The target is a response regulatory domain-containing protein from Pseudomonadaceae: MSQNNFLSEEELEALREITETPVRRPVILLVDDDEDVLAEMRELIETAEIDCLTASSAAEALRRITRDESSIDLLVTDLNMEGEGSGLDLVRELNLIGTFLPIIVLSGQAATRDVIEAMRLNVLDFMLKPVEPAYFLRVLSRSL

The starting binder is a nanobody, numbered sequentially along its chain: EVQLVESGGGLVQAGGSLRLSCVASGIIFNDFGMAWYRQPPGNERDWVATIARSRTWYADSVKGRFTVSRDNAKNTLYLQMNSLEPEDTATYYCWDVKRDIWGQGTLVTVSS

In silico complex, binder last:
């Protein structure tokens, strides 16, 4: 039973104001040029009570980040994307503009030149594809 | 406090079946991921299966033979193991991924 029946109306109003501030779920921006990978990984991410935004290119991802940086908590990007820039280009650009957005990089190959360069750019972590689902969820949990 | 307790391990002949259980206490399961791992004697823990919401994932070595499921009303995670082989011999652990909590393990020994 609660023992807090003696709070003033002013104190109750202050508590109501604080509790009415929404606790938002973490938001991940997931970047991969393969729509099937996006859909599958988004489903996995969302099972963890994490909101997932997607982008299918580095250019789209950069536009979303520059527009909405304060609403994104973590970037997870494939390193090797075709078309409108690579994931490495995305990581380089984000470092140049000085964002504090944590970055996890995915790659299908471990010791490539691009993976080594990405790790020098202060990315939070690197993971090989295909990702182990439980380990991926754990890495996300730690990073948020 | 969350505690995970595995059970259902034992000695079984190759080709046989076992069902492992992992009972959670101290909380109610949510839809966050739960997983089974196994540690063969003298080796590192290997991932076996993961369940999150209604989706499941399996290691290639067990796909088609093992089925992970859960009963949220009973706070219990299951691993149905069929067509067991001697290489399935291991201590099996359940893992609450979000809380990073492991059970104590249950030993499965598959004899030829």
């Amino acid at each position: 039973m609660s023992q807090n029946n003696f709070l003033s109306e002013e104190e109750l109003e202050a508590l109501r104001e604080i509790t009415e501030t929404p606790v938002r779920r973490p938001v991940i921006l997931l970047v991969d040029d393969d729509e099937d990978v996006l859909a599958e990984m988004r489903e996995l991410i969302e099972t963890a009570e994490i909101d997932c935004l997607t982008a299918s290119s580095a250019a789209e991802a950069l536009r979303r980040i520059t527009r909405d940086e304060s609403s994104i908590d973590l970037l997870v990007t494939d390193l090797n994307m075709e078309g409108e820039g690579s994931g490495l280009d995305l990581v380089r650009e984000l470092n140049l503009i000085g964002t504090f957005l944590p970055i996890i990089v995915l790659s299908g190959q471990a010791a490539t030149r691009d993976v080594i360069e990405a790790m020098r750019l202060n990315v939070l972590d690197f993971m090989l594809k295909p990702v182990e689902p439980a380990y991926f969820l754990r890495v996300l949990s730690r990073s948020l | 406090e969350v505690q995970l307790v595995e059970s259902g391990g034992g000695l079984v002949q190759a080709g046989g079946s076992l069902r492992l259980s992992c009972v959670a206490s101290g909380i109610i399961f949510n839809d966050f991921g739960m997983a089974w791992y196994r540690q063969p004697p003298g080796n590192e823990r290997d991932w076996v299966a993961t369940i999150a919401r209604s989706r499941t994932w399996y290691a290639d070595s067990v796909k088609g033979r093992f089925t992970v499921s859960r009963d949220n009303a009973k706070n219990t995670l299951y691993l149905q193991m069929n067509s067991l082989e001697p290489e399935d011999t291991a201590t099996y652990y359940c893992w609450d991924v979000k809380r990073d909590i492991w059970g104590q393990g249950t030993l499965v020994t598959v004899s030829s």

All structures and binding effects described here were computed, and none was measured.

## Design 1: A52→G

For binding to the target, A52→G in the nanobody's CDR2 was predicted to be detrimental. Neither version had a reliably modelled binding mode, so contacts could not explain the cost of removing the methyl group. The starting sequence remained the parent sequence, the best so far and the basis for the next change.

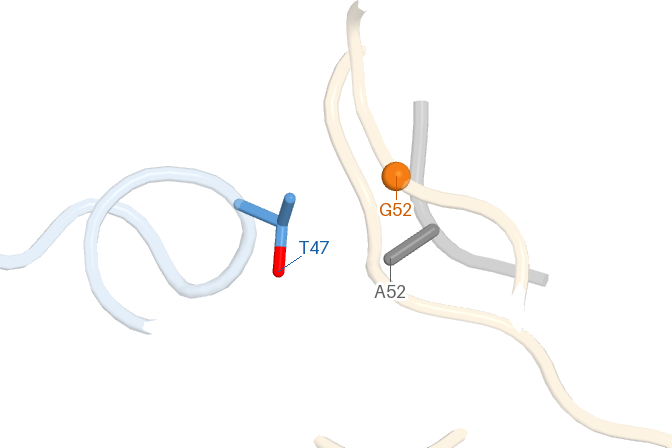
A52→G near target T47, with the old side chain in gray, the new one in orange and the target in blue. Throughout, dashed lines are the polar contacts of just the one model drawn; the description keeps to bonds found in a majority of the models.

## Design 2: R55→K

In the predictions, the R55→K variant looked like a better binder than the parent sequence. A defined complex emerged, in which this CDR2 lysine lay against E43 and T47 on a target helix and formed a salt bridge with E43. Both side chains are positive, so the advantage may have come from lysine's smaller tip. The change was kept.

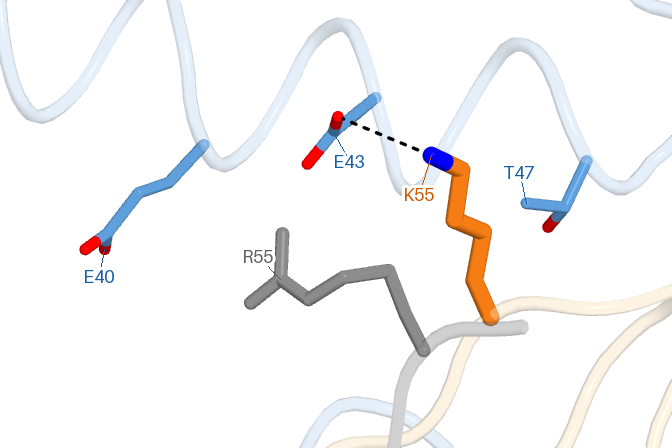
R55→K with target E40, E43 and T47.

## Design 3: R53→K

In simulations of the complex, the R53→K variant was predicted to bind more favorably than the parent sequence. Both residues rested on target T47, but the arginine's salt bridge with target E49 disappeared, as did the contact between binder K55 and target T47. These losses did not explain the gain. K53 was carried forward alongside K55.

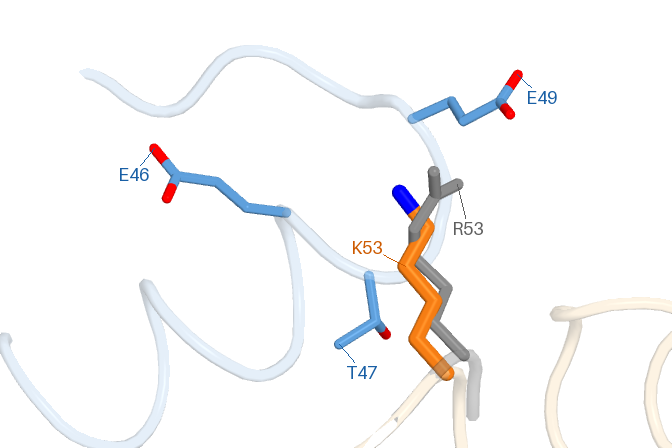
R53→K with target E46, T47 and E49.

## Design 4: A52→G

Consider A52→G again, which greatly worsened predicted binding in the new parent sequence. Alanine had sat against target T47, and with glycine the nanobody could no longer be placed reliably. Glycine probably both removed a small packing surface and loosened CDR2.

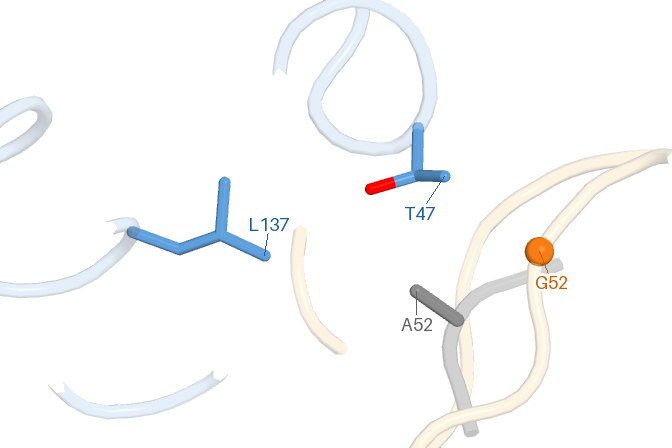
A52→G with target T47 and L137.

## Design 5: K53→G, K55→R, W57→Y

For predicted binding, the combination of K53→G, K55→R and W57→Y in CDR2 was highly detrimental. G53 only grazed target T47, where lysine had packed. R55 stayed against target E43 and formed a salt bridge with it, while Y57 met target L44 and P133 as tryptophan had. Reduced coverage of the target helices was a plausible cause, but no single change could be blamed.

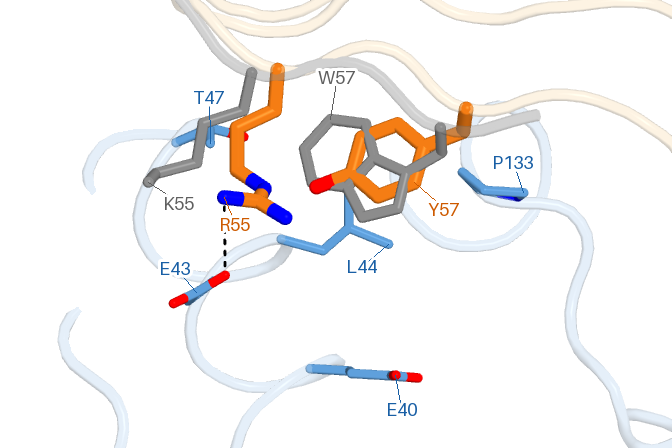
W57→Y and K55→R with target E40, E43, L44, T47 and P133.

## Design 6: V97→Y

The V97→Y variant looked like a far worse binder than the parent sequence when modelled. This CDR3 valine had nestled against target A134, L137 and R138, and with tyrosine no dependable complex was found. The aromatic ring was probably too large to fit against that helix.

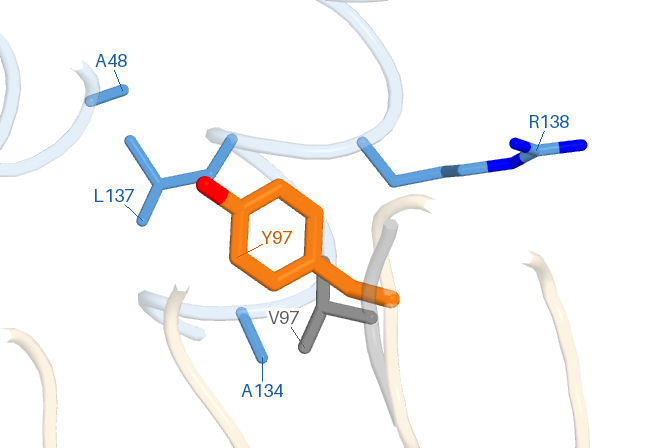
V97→Y with target A48, A134, L137 and R138.

## Design 7: F29→I, K53→G, K55→R

In simulations, the variant with F29→I, K53→G and K55→R was predicted to bind less favorably than the parent sequence. Position 29 in CDR1 made no lasting target contact with either side chain. Again G53 nearly lost touch with target T47, and R55 paired with target E43. The setback was smaller than in design 5, hinting that W57→Y had been costly there, although F29→I clouded the comparison.

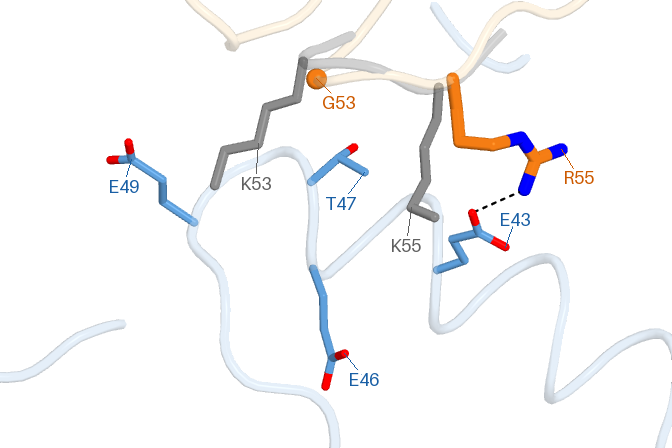
K55→R and K53→G with target E43, E46, T47 and E49.

## Design 8: T50→P

Consider T50→P, which sharply weakened computed binding. This CDR2 threonine had lain against target P133 and A134, and the proline variant had no well-defined placement. Proline restricts the backbone and lacks an amide hydrogen, so it may have distorted the strand supporting this contact.

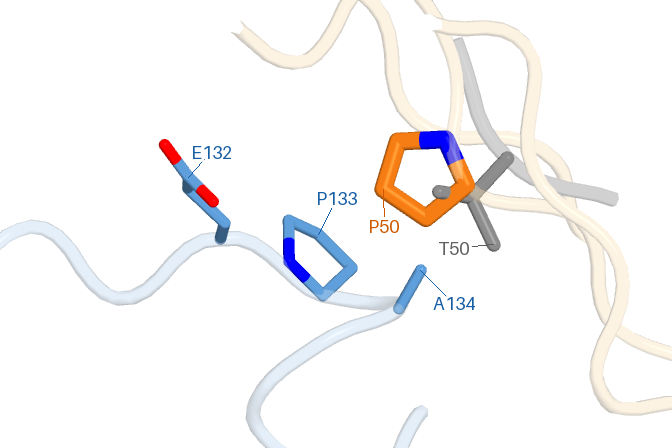
T50→P with target E132, P133 and A134, the variant superimposed on the parent sequence's pose.

## Design 9: K53→L

For binding to the target, K53→L was predicted to be strongly detrimental. Lysine had leaned on target T47, whereas leucine left the complex unresolved. Since arginine at this position had reached target E49, a branched, uncharged side chain may have been a poor match for the acidic surroundings.

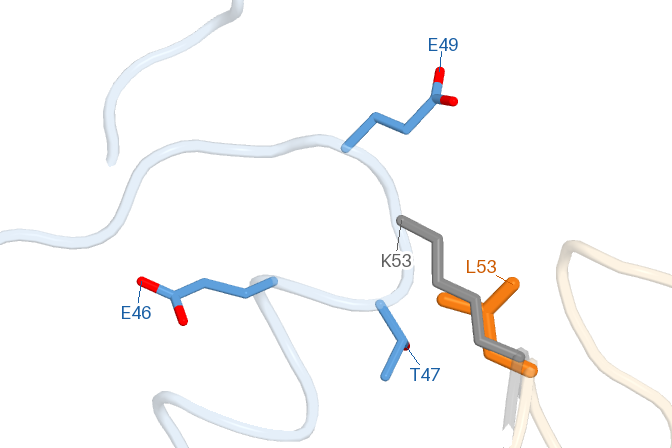
K53→L with target E46, T47 and E49.

## Design 10: T50→S

The modelled T50→S variant looked like a much worse binder than the parent sequence. Serine retains the hydroxyl and lacks only a methyl group, yet no convincing complex remained. That methyl may have been needed against target P133 and A134, or threonine's branching may have steadied the binder's strand.

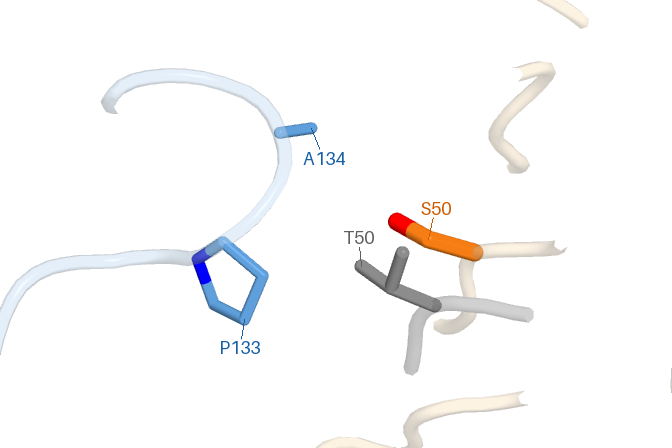
T50→S with target P133 and A134.

## Design 11: F32→L, G33→L, K98→R

From simulations, the variant carrying F32→L, G33→L and K98→R was expected to bind far less favorably than the parent sequence. In CDR1, F32 had covered target A48 and L137, and G33 had brushed L137. In CDR3, K98 had made a backbone hydrogen bond to target R138. The variant had no clear binding mode, perhaps from losing the ring or crowding position 33, but the effects were not separable.

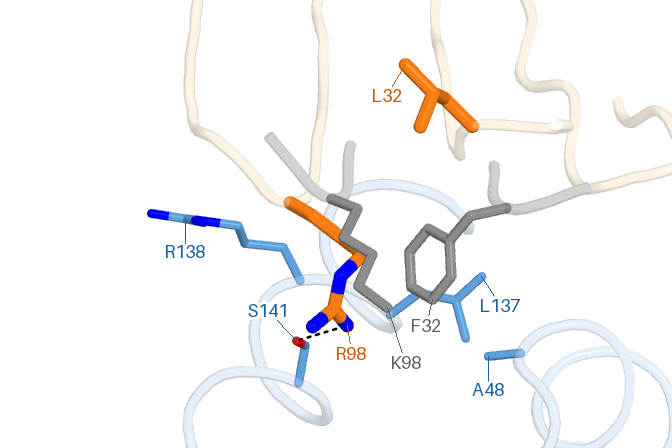
K98→R and F32→L with target A48, L137, R138 and S141.

## Design 12: D100→L

Consider D100→L in CDR3, which was predicted to worsen binding severely. Aspartate had rested against target R138 in a salt bridge. Leucine is similar in size but offers arginine no countercharge, a likely reason that the model no longer settled on a complex.

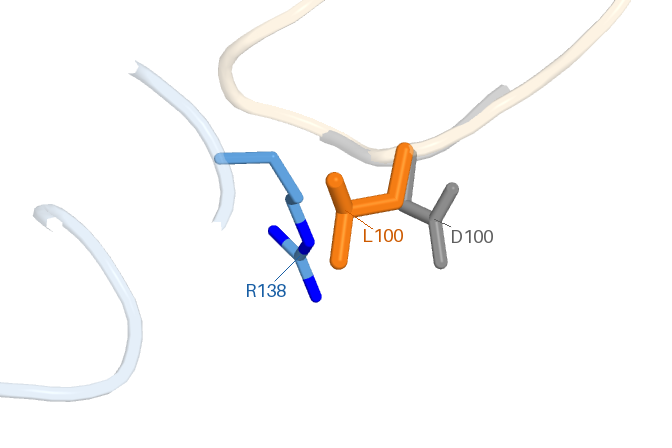
D100→L with target R138, the variant superimposed on the parent sequence's pose.

## Design 13: F32→H, V97→L, D100→N

Together, F32→H, V97→L and D100→N were very detrimental to modelled binding. They put a more polar ring where F32 had met target A48 and L137, enlarged the side chain facing target A134, L137 and R138, and neutralized R138's salt-bridge partner. Any of these could have contributed to the loss of a reliable complex.

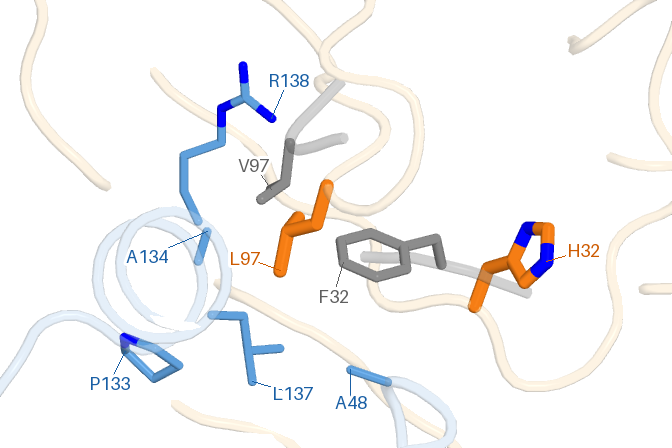
V97→L and F32→H with target A48, P133, A134, L137 and R138.

## Design 14: S54→D

In the predictions, the S54→D variant looked like a better binder than the parent sequence. Neither residue consistently touched the target, so contacts offered no explanation. An aspartate between binder K53 and K55 might have stabilized the CDR2 turn. D54 joined the parent sequence.

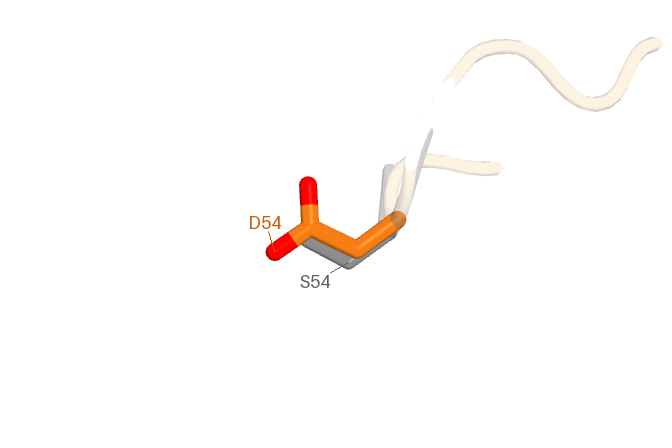
S54→D, with no target residue near enough to be drawn.

## Design 15: K98→L

In simulations, the K98→L variant was predicted to bind about as favorably as the parent sequence. The backbone hydrogen bond to target R138 persisted, suggesting that this position worked mainly through its main chain and did not need the charge. The parent sequence kept K98.

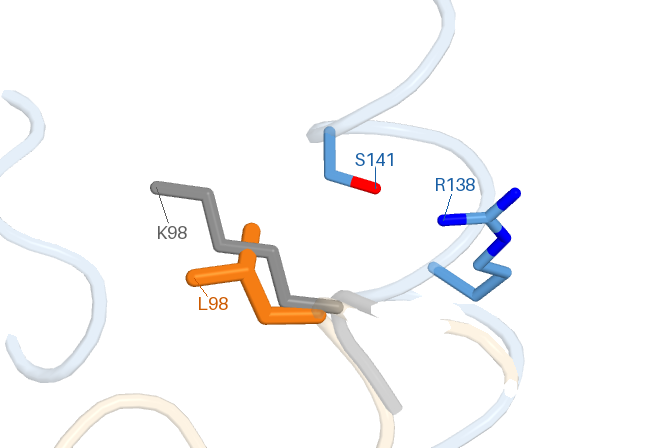
K98→L with target R138 and S141.

## Design 16: I28→T, W57→F, K98→L

Consider I28→T, W57→F and K98→L, which jointly made predicted binding much worse. W57 had spanned target L44 and P133, K98 had bonded through its backbone to target R138, and I28 in CDR1 had no regular partner. The variant could not be positioned with confidence. Because K98→L alone had been neutral, suspicion fell mainly on the smaller ring at position 57, though that change was not isolated.

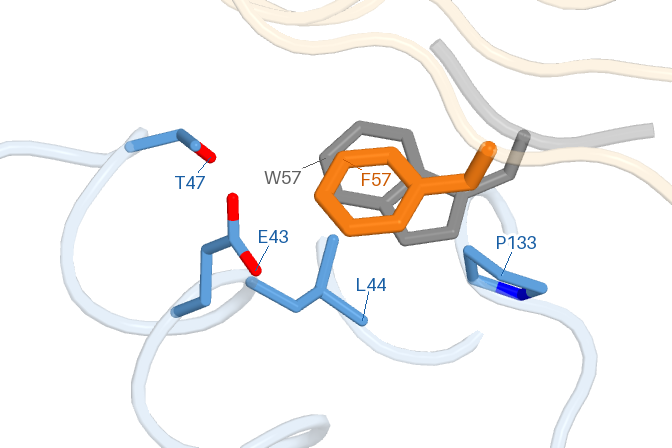
W57→F with target E43, L44, T47 and P133.

## Design 17: A35→E

For computed binding, A35→E was strongly detrimental. This CDR1 alanine had only skimmed target A134, and glutamate gave no trustworthy complex. A longer, charged side chain probably fitted poorly beside that nonpolar spot.

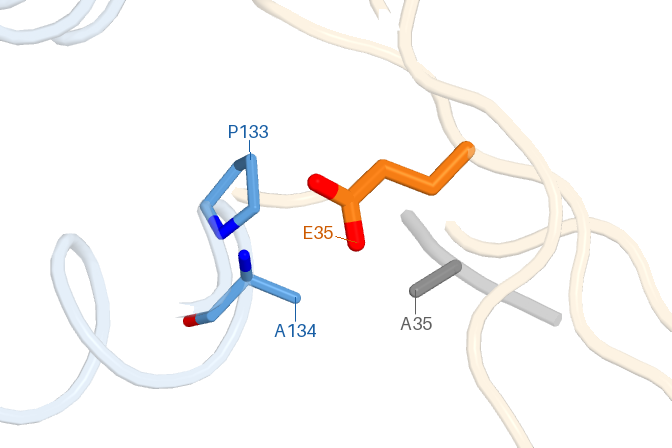
A35→E with target P133 and A134.

## Design 18: I28→T, N30→S, V97→A

The variant with I28→T, N30→S and V97→A looked like a better binder than the parent sequence in the model. CDR1 positions 28 and 30 had no persistent target contact before or after. A97 kept valine's contact with target A134, gave up packing against L137 and R138, and gained a backbone hydrogen bond to R138. The smaller side chain may have let CDR3 approach more closely, but the gain could be credited only to the set. All three changes were kept.

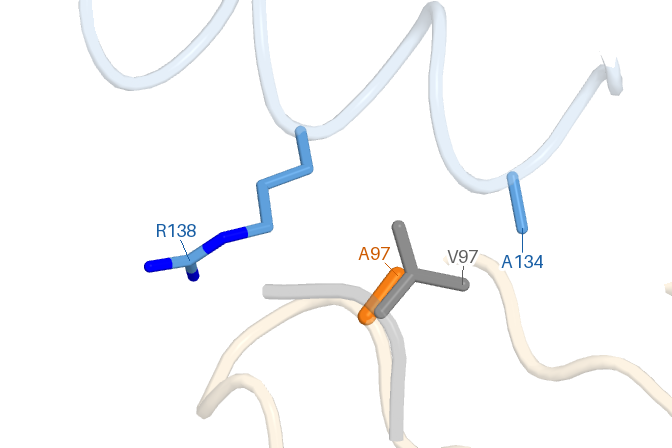
V97→A with target A134 and R138, the previous binder superimposed on the new pose.

## What the target favors

Design 18 was the best overall: EVQLVESGGGLVQAGGSLRLSCVASGITFSDFGMAWYRQPPGNERDWVATIAKDKTWYADSVKGRFTVSRDNAKNTLYLQMNSLEPEDTATYYCWDAKRDIWGQGTLVTVSS

It carried I28→T, N30→S, R53→K, S54→D, R55→K and V97→A. Its interface was modelled with confidence, and it was predicted to bind far better than the starting nanobody.

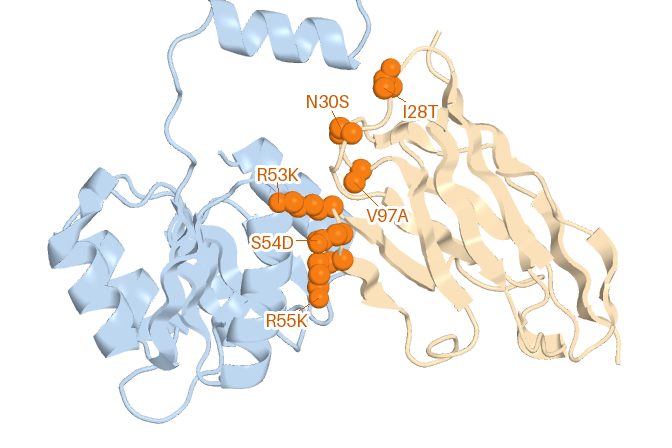
The final complex, with the target in pale blue, the binder in pale orange and side chains that differ from the start as orange spheres.

The predictions favored close packing on two target helices, with complementary charges at the edges. Around target E43, L44 and T47, they favored a CDR2 with alanine at 52, lysines at 53 and 55, and tryptophan at 57, which also reached target P133. Aspartate at binder position 54 was predicted to help despite making no lasting contact.

Along target E132 to S141, they favored threonine at binder position 50, a small side chain at 97 and aspartate at 100, which still lay against target R138 in the final complex, although without the earlier salt bridge. The backbone at 97 and 98 hydrogen-bonded to that arginine, and binder F32 covered target L137, R138 and S141. Support for F32 and W57 came only from combined changes. Three untested binder residues completed the interface: framework Y37 joined T50 in hydrogen bonding to target E132, framework W47 lay on target E132 and P133, and W95 met target A134, Y135 and R138.

The predictions disfavored trimming the binder's small side chains at 50 and 52, proline at 50, a bulky ring at 97, glutamate at 35, and leucine in place of the charged residues at 53 and 100.